# Nanobody substitutions at the surface of an XRE family regulator

The nanobody covered a surface of helices and adjoining loops on an XRE family transcriptional regulator from the Bacteroidota/Chlorobiota group. The target sequence may represent a single domain.

Target: MSSDEYDIEIEKVGKHIKKLRVDAGYTSYATFANDNDIEPKQYWRLESGYDFRLSTLLRLLDIHNITLKEFVDGIEE

Starting nanobody: QVQLVESGGGVVQTGDSLMLSCTVSGHIFSRSMIGWFRQTPRKQREFVAAINSSGRNTIYGNSVKGRFTVSRDNAKNMVYLRMNSLKPEDTAVYFCAVIKGLRPPARMLEGVDYWGQGTQVTVSS

The predicted pose of the binder on its target:
Amino acid sequence: MSSDEYDIEIEKVGKHIKKLRVDAGYTSYATFANDNDIEPKQYWRLESGYDFRLSTLLRLLDIHNITLKEFVDGIEE
Amino acid sequence: QVQLVESGGGVVQTGDSLMLSCTVSGHIFSRSMIGWFRQTPRKQREFVAAINSSGRNTIYGNSVKGRFTVSRDNAKNMVYLRMNSLKPEDTAVYFCAVIKGLRPPARMLEGVDYWGQGTQVTVSS
């Protein structure tokens, strides 16, 4: 019924995306995006709790060299 | 054990192209990010290029961007570095390496797990 439940989970995914970048040693999302040929504003949206296509996530996980299972397993409740 | 063996080095002239190969033995090849580094005497190893395990994401050092291309053939456990428009400044020993994971080009050296023995590339004027 409430879309708020999906928004919360989408935000958790975005926070985990940010964690991957920071753990990789990138303090700047724009530098990360530019290094990996992603438009910086579009990348910022992925970290910031906006909805996106599954294929966008899969491309990002490929950039990080991790599987979807590893990504999901790493998300904190 | 993990072993990396580079080949294809040699002496070429300014403006020539050359392709280096790296054979990566061991069970980790298909899951590994692989990179190329180079070293001249009295200098630290310089990051050249890296490619993720799928082969779809590549990162290049500023000095070679646009001239060099990294690729991989996972069926053959091979990584390649195609070097075009070679300059005397590209003269170095070239190493392939297994890299722990994605990181900025300036910090790529910090992520190396395993090194090859290197192959010499010499570019004459």

Numbering runs sequentially along each chain, without an antibody scheme. Initially, the binder's CDR1 and CDR2 loops met a polar patch around target Asp62, Asn65 and Glu70, while CDR3 lay against target Gly25, Tyr26 and Phe32. All structures and binding changes were computed, and none was measured in the laboratory. Each mutant was made from, and compared with, the best design so far.

## 1. N57K, L102Y and R107Q

With N57K, L102Y and R107Q, the predicted association with the target improved. In CDR3, Leu102 had packed only on target Phe32. Tyr102 also packed on target Tyr26, Ile63 and His64 and hydrogen-bonded to Tyr26 and Asn36, suggesting that a hydroxyl-bearing ring suited this partly polar site.

In CDR2, Lys57 kept the hydrogen bond to target Asn36 and exchanged packing on Ile63 for a bond to the Asp35 backbone. Binder Gln107, like the arginine, bonded to the target's Gly25 backbone. All three substitutions were carried forward, their separate contributions unresolved.

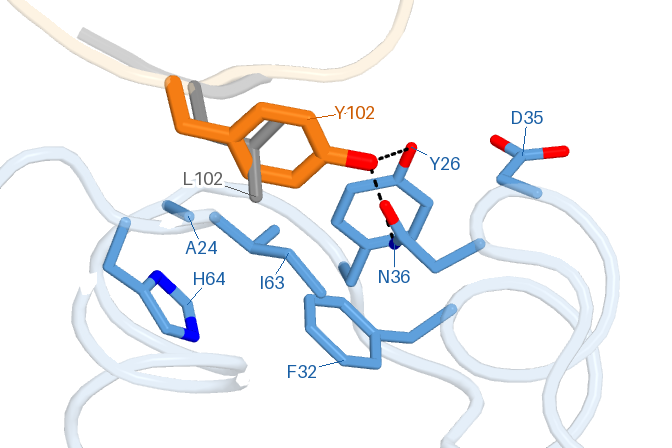
L102Y near target Tyr26, Phe32, Asn36, Ile63 and His64, with the old side chain gray, the new one orange and target residues blue. Each close-up shows one of several predicted models, with close polar atoms joined by dashes; the discussion ignores those that don't recur across predictions.

## 2. S32R and Y102F

With S32R and Y102F, the binder was expected to bind far less tightly, and no reliable pose emerged. Phenylalanine lacked the hydroxyl available to binder Tyr102 for hydrogen bonding, while a bulky arginine replaced CDR1 Ser32, which had only grazed target Asn65. Because leucine had supported a pose at position 102, the missing hydroxyl may not explain everything. Neither substitution was kept.

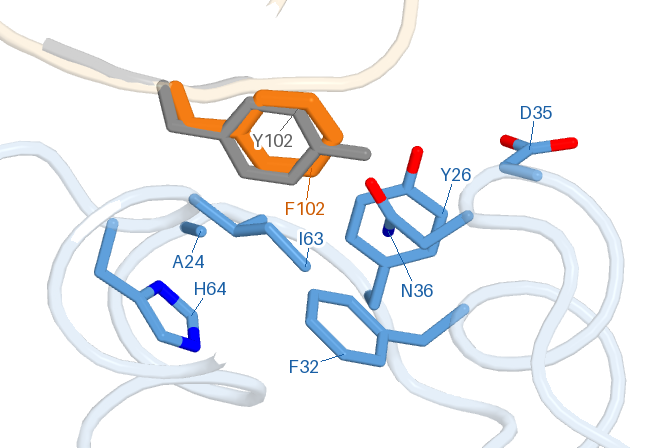
Y102F with target Tyr26, Phe32, Asn36 and His64.

## 3. N52G and R103K

For predicted binding, N52G with R103K was detrimental, and the mutant was dropped. In CDR2, Asn52 had hydrogen-bonded to both the side chain and backbone of target Asp62. Glycine lost these bonds, a plausible cause of the decline, and merely brushed target Asn65. Binder position 103 remained peripheral. Elsewhere, binder Met33 gained packing on target Asn65, and binder Lys57 traded its Asp35 bond for packing on Ile63.

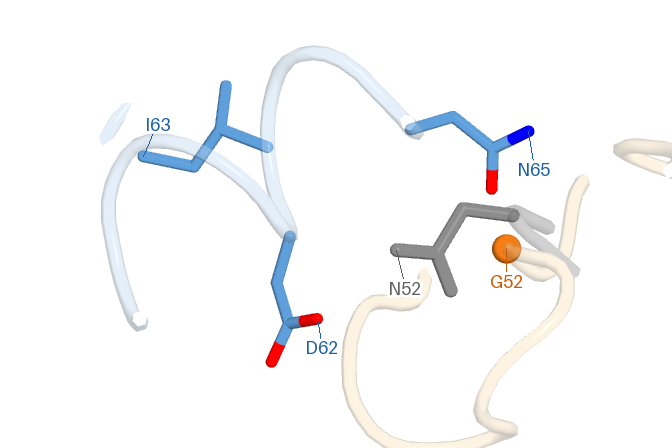
N52G beside target Asp62, Ile63 and Asn65.

## 4. S54G and Y102T

S54G and Y102T greatly weakened modelled binding, leaving the placement uncertain. Glycine removed the CDR2 hydroxyl that had bonded to target Asp62. Threonine retained a hydroxyl at binder position 102 but was probably too short to span target Tyr26, Phe32 and His64. Both were discarded.

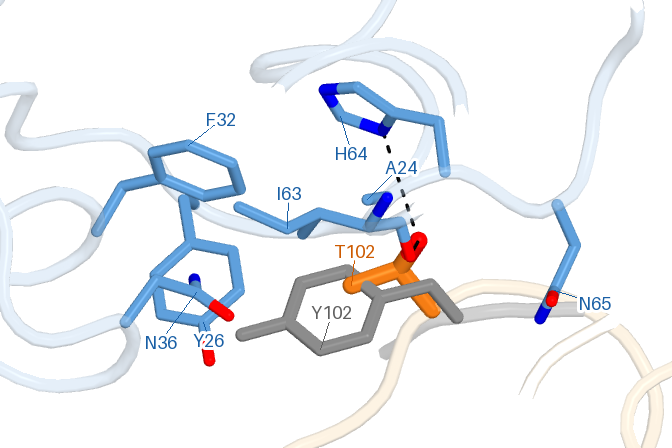
Y102T with target Tyr26, Phe32, Ile63 and His64.

## 5. R56W and R103T

With R56W and R103T, the computed association deteriorated sharply, and no dependable pose was found. CDR2 Arg56 had formed a salt bridge with target Asp62, which neutral tryptophan could not reproduce. That loss seemed the likelier cause, since binder Arg103 had only skimmed target Ala24 and Tyr26. The pair was not retained.

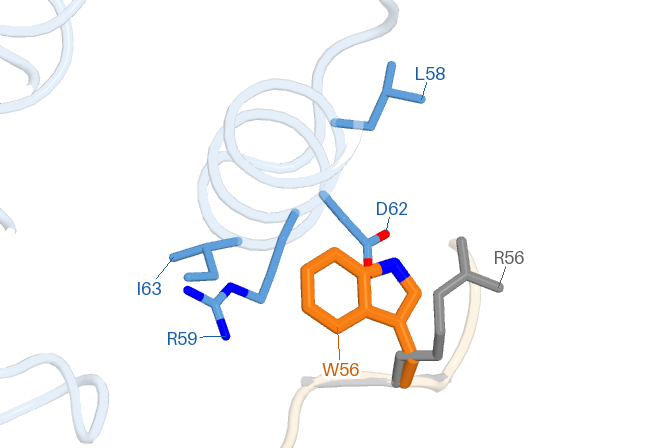
R56W, laid onto the earlier design's pose, near target Arg59, Asp62 and Ile63.

## 6. S53N, Y102P and Q107R

With S53N, Y102P and Q107R, much looser binding was expected, and the complex could not be modelled with confidence. Proline removed the aromatic ring at binder position 102 and may have distorted CDR3. Binder Ser53 had hydrogen-bonded to target Asn65 through both backbone and side chain, while Q107R restored a starting residue. All three were set aside.

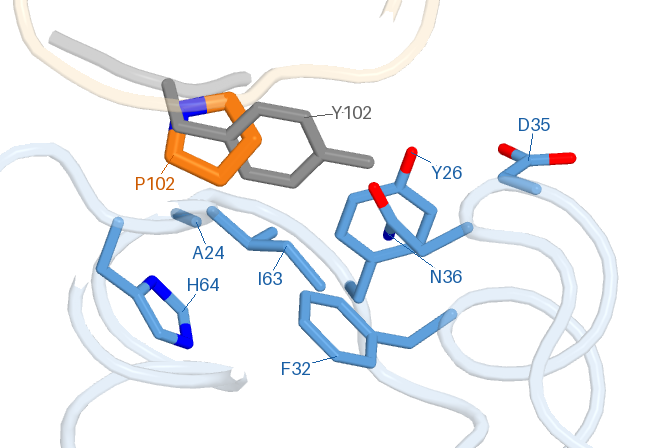
Y102P with target Tyr26, Phe32, Asn36 and Ile63.

## 7. R56Y and Y102E

R56Y with Y102E was strongly detrimental to predicted binding and gave no trustworthy pose. The binder lost the positive charge facing target Asp62 and gained a carboxylate where its tyrosine had packed on target Phe32 and Ile63. Either change could have been costly, and neither was kept.

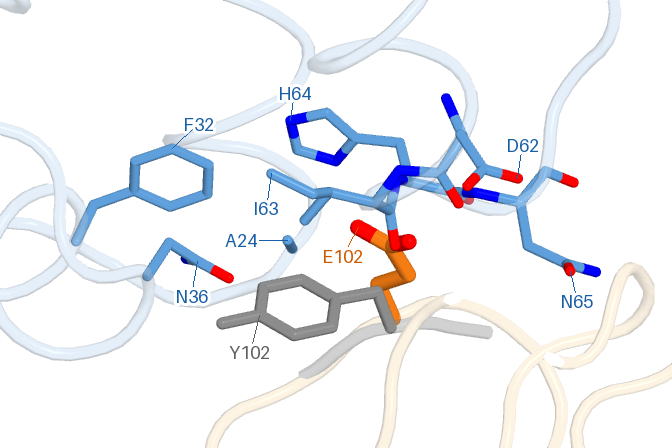
Y102E, superimposed on the earlier design's pose, with target Phe32, Asn36, Ile63 and His64.

## 8. R31K and S32N

R31K and S32N weakened computed binding and were not adopted. In CDR1, Lys31 preserved the backbone hydrogen bond to target Asn65 but lost the salt bridge to Glu70, perhaps because lysine has a shorter reach than arginine. Binder Asn32 remained as marginal to target Asn65 as the serine had been, although binder Met33 gained packing there.

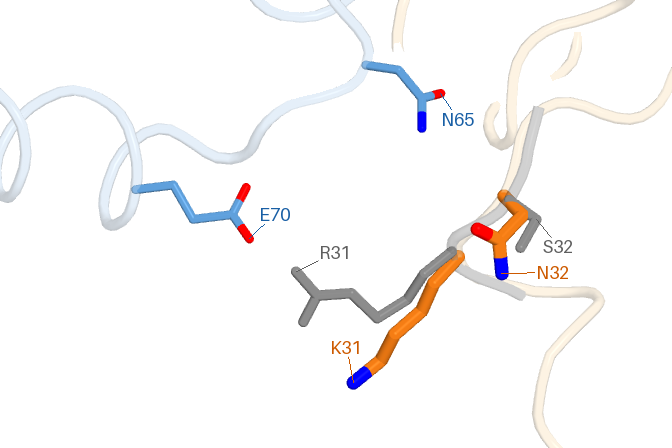
R31K and S32N beside target Asn65 and Glu70.

## 9. Y102R and R103D

With Y102R and R103D, the predicted association worsened greatly, and the pose became unreliable. Arginine could donate hydrogen bonds but probably fitted poorly among the target rings that had surrounded binder Tyr102. Asp103 reversed a binder charge next to a largely acidic surface. The mutant was discarded.

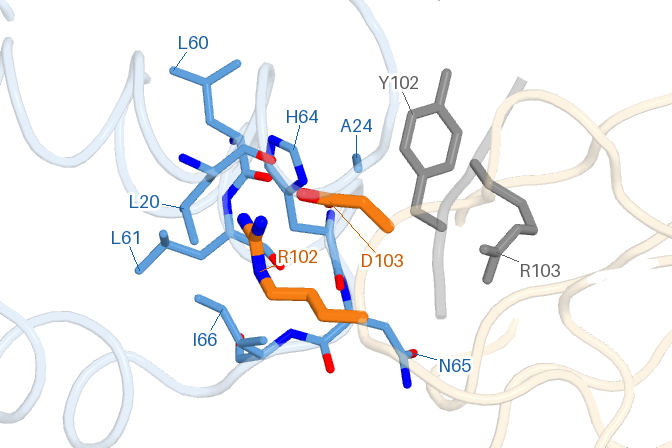
Y102R and R103D, laid onto the earlier design's pose, near target Ala24, His64 and Asn65.

## 10. R56K, Y102D and P105E

With R56K, Y102D and P105E, the binder was expected to hold far less tightly, and no convincing pose remained. Lysine conserved the charge facing target Asp62, but CDR3 lost its packed tyrosine and acquired two acidic residues. Binder Pro105 had lightly touched target Tyr26 and Asp35, so glutamate there may have been repelled by the aspartate. None was carried forward.

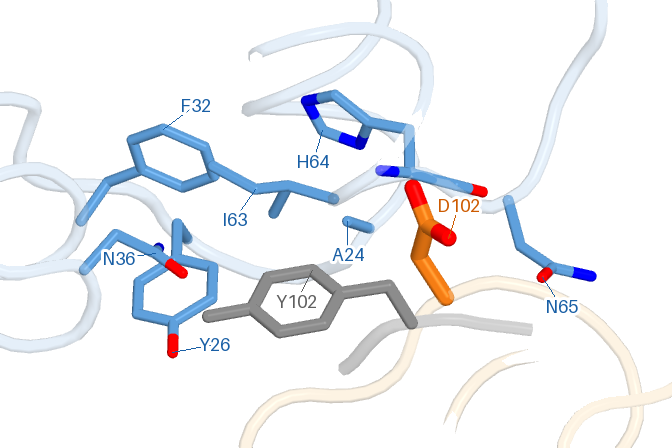
Y102D, placed on the earlier design's pose, with target Tyr26, Phe32, Asn36 and His64.

## 11. S53Y and P104K

For predicted binding, S53Y with P104K was beneficial. In CDR3, Lys104 kept the proline's packing on target Gly25 and Tyr26, bonded to the Gly25 backbone and formed a backbone-to-backbone hydrogen bond with Ala24. Proline lacks an amide hydrogen, so its replacement may have enabled that last bond.

Binder Tyr53 retained only its backbone bond to target Asn65. Binder Asn52 and Tyr102 gained packing on target Asn65 and Ala24, respectively, while the bridge from binder Arg31 to target Glu70 disappeared. Both substitutions entered the best design so far.

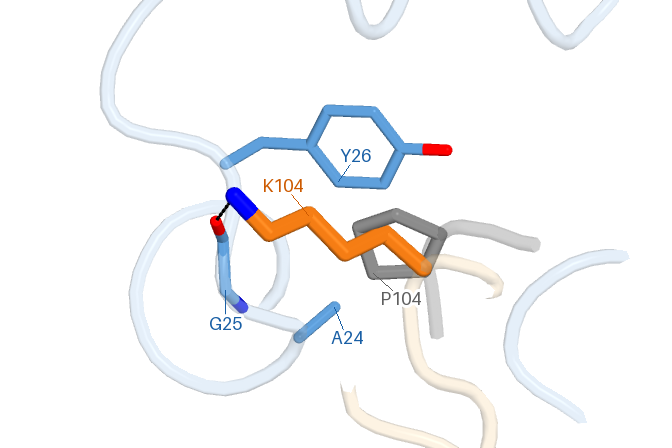
P104K against target Ala24, Gly25 and Tyr26.

## 12. Y53W and R56E

Y53W and R56E severely weakened modelled binding, with no credible placement of the nanobody. Glutamate replaced the binder's salt-bridging arginine and would be expected to repel target Asp62. Tryptophan added bulk beside target Asn65, with an effect that could not be separated. Both were dropped.

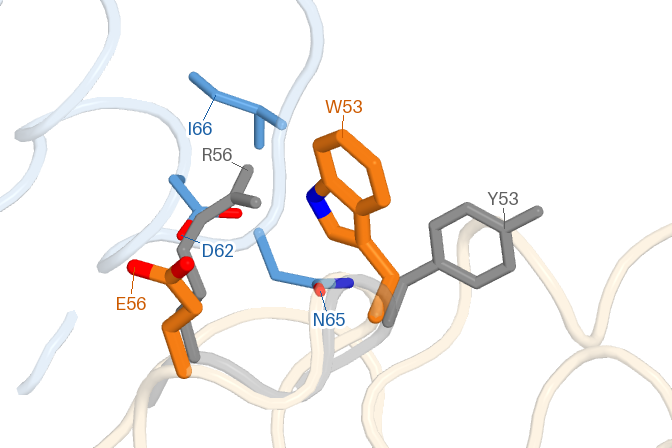
Y53W and R56E near target Asp62, Asn65 and Ile66.

## 13. R31W and Y102A

With R31W and Y102A, the computed association deteriorated markedly, and the pose was again uncertain. Alanine stripped away the binder ring that had contacted target Ala24, Tyr26, Phe32, Ile63 and His64. Tryptophan added bulk where the binder's backbone had bonded to target Asn65. Neither was retained.

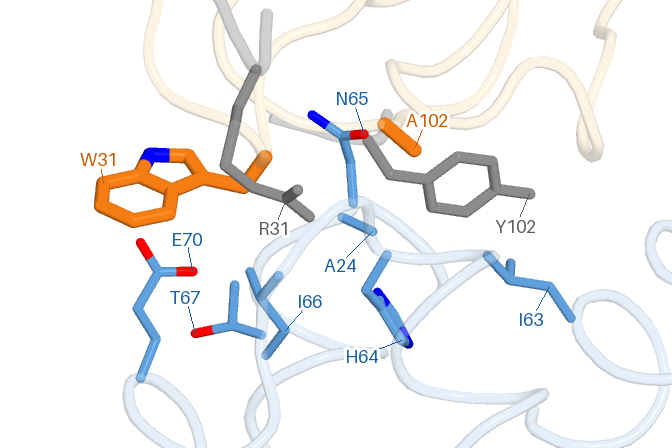
R31W and Y102A, laid onto the earlier design's pose, with target Ala24, His64, Asn65 and Glu70.

## 14. S54N and I99L

With S54N and I99L, the binder was expected to bind more tightly. Binder Asn54 hydrogen-bonded to target Asp62 as the serine had, and neither residue at CDR3 position 99 made steady target contact, so the direct contacts did not explain the gain.

Elsewhere, binder Arg31 regained its bridge to target Glu70, and binder Tyr53 and Arg56 packed on target Asn65 and Asp62, respectively. Binder Lys57 lost its bonds to target Asp35 and Asn36, as did binder Lys104 to Gly25. A small resettling of the loops was possible. Both substitutions were carried forward.

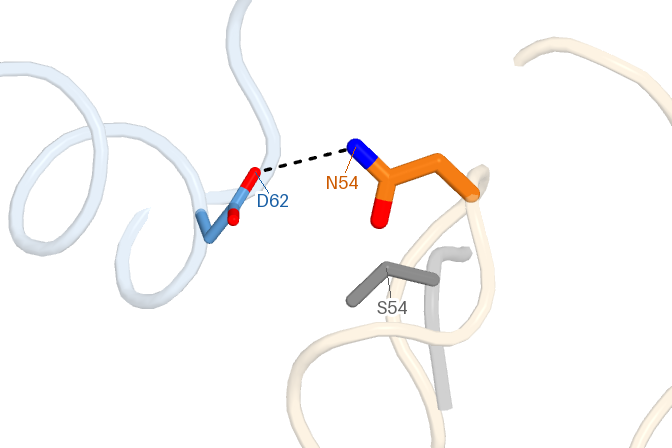
S54N beside target Asp62.

## 15. Y53T, N54S and R56S

Y53T, N54S and R56S together were highly detrimental to predicted binding and were rejected. Binder Thr53 exchanged packing on target Asn65 for a side-chain hydrogen bond. Binder Ser54 and Ser56 both bonded to target Asp62, but the arginine's salt bridge and packing were gone.

Binder Arg31 also lost target Glu70, while binder Lys57 left target Asp62 and Ile63 to bond with Asp35 and Asn36. Hydrogen bonds from small residues apparently could not replace the lost charge pairing and packing.

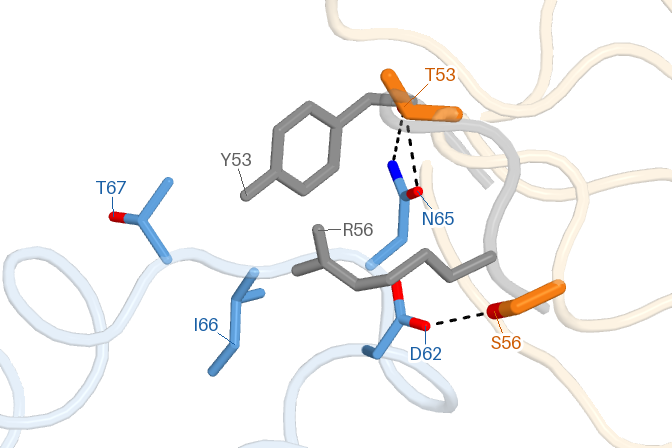
Y53T and R56S near target Asp62 and Asn65.

## 16. R31I and P105F

R31I and P105F greatly weakened predicted binding, and no secure pose was obtained. Isoleucine could not maintain the binder's salt bridge to target Glu70. Phenylalanine replaced a proline that had scarcely met target Tyr26 and Asp35 but may have shaped CDR3. Neither was kept.

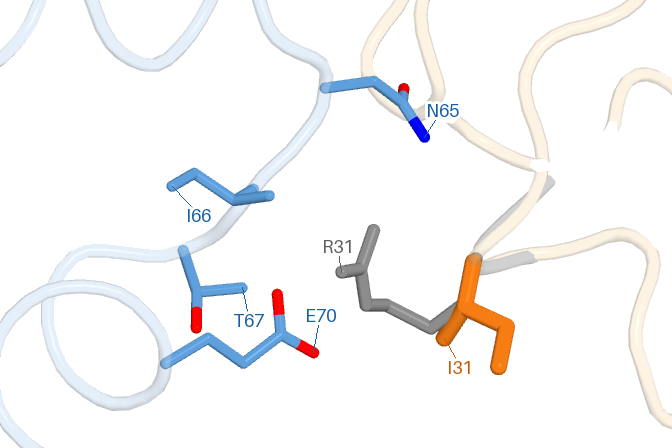
R31I, laid onto the earlier design's pose, near target Asn65, Thr67 and Glu70.

## Final design and target preferences

The best design overall was mutant 14, carrying S53Y, S54N, N57K, I99L, L102Y, P104K and R107Q. Its modelled interface was confident, and its predicted binding was far better than that of the starting nanobody.

Final nanobody: QVQLVESGGGVVQTGDSLMLSCTVSGHIFSRSMIGWFRQTPRKQREFVAAINYNGRKTIYGNSVKGRFTVSRDNAKNMVYLRMNSLKPEDTAVYFCAVLKGYRKPAQMLEGVDYWGQGTQVTVSS

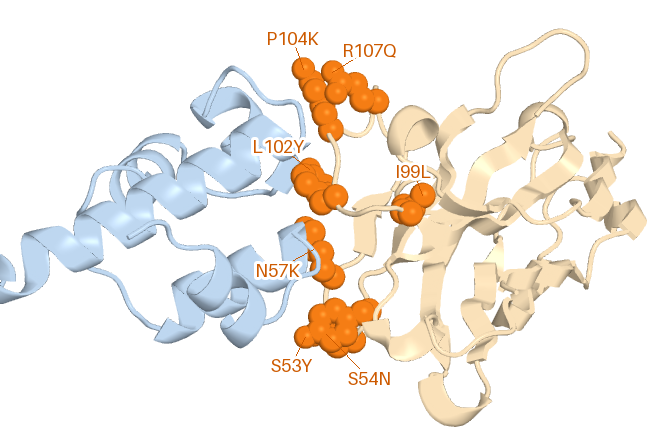
The final complex, with the target pale blue, the binder pale orange and side chains that differ from the start as orange spheres.

The predictions favored tyrosine at binder position 102, packed among target Ala24, Tyr26, Phe32, Ile63 and His64 and hydrogen-bonded to Tyr26 and Asn36. Nearby, they favored Lys104, whose backbone could pair with target Ala24.

Around target Asp62, the preferred binder residues were the hydrogen-bonding Asn52 and Asn54, the salt-bridging Arg56, and Lys57, which also packed on Ile63. Target Asn65 received backbone bonds from binder Arg31 and Tyr53 and packing from Met33, Asn52 and Tyr53. Arginine at binder position 31 could also reach target Glu70.

Every mutant had multiple substitutions, so these preferences remain inferences. The predictions argued against replacing binder Tyr102, Arg56 or Arg31, trimming the CDR2 side chains around target Asp62 to glycine, or placing acidic residues against this surface.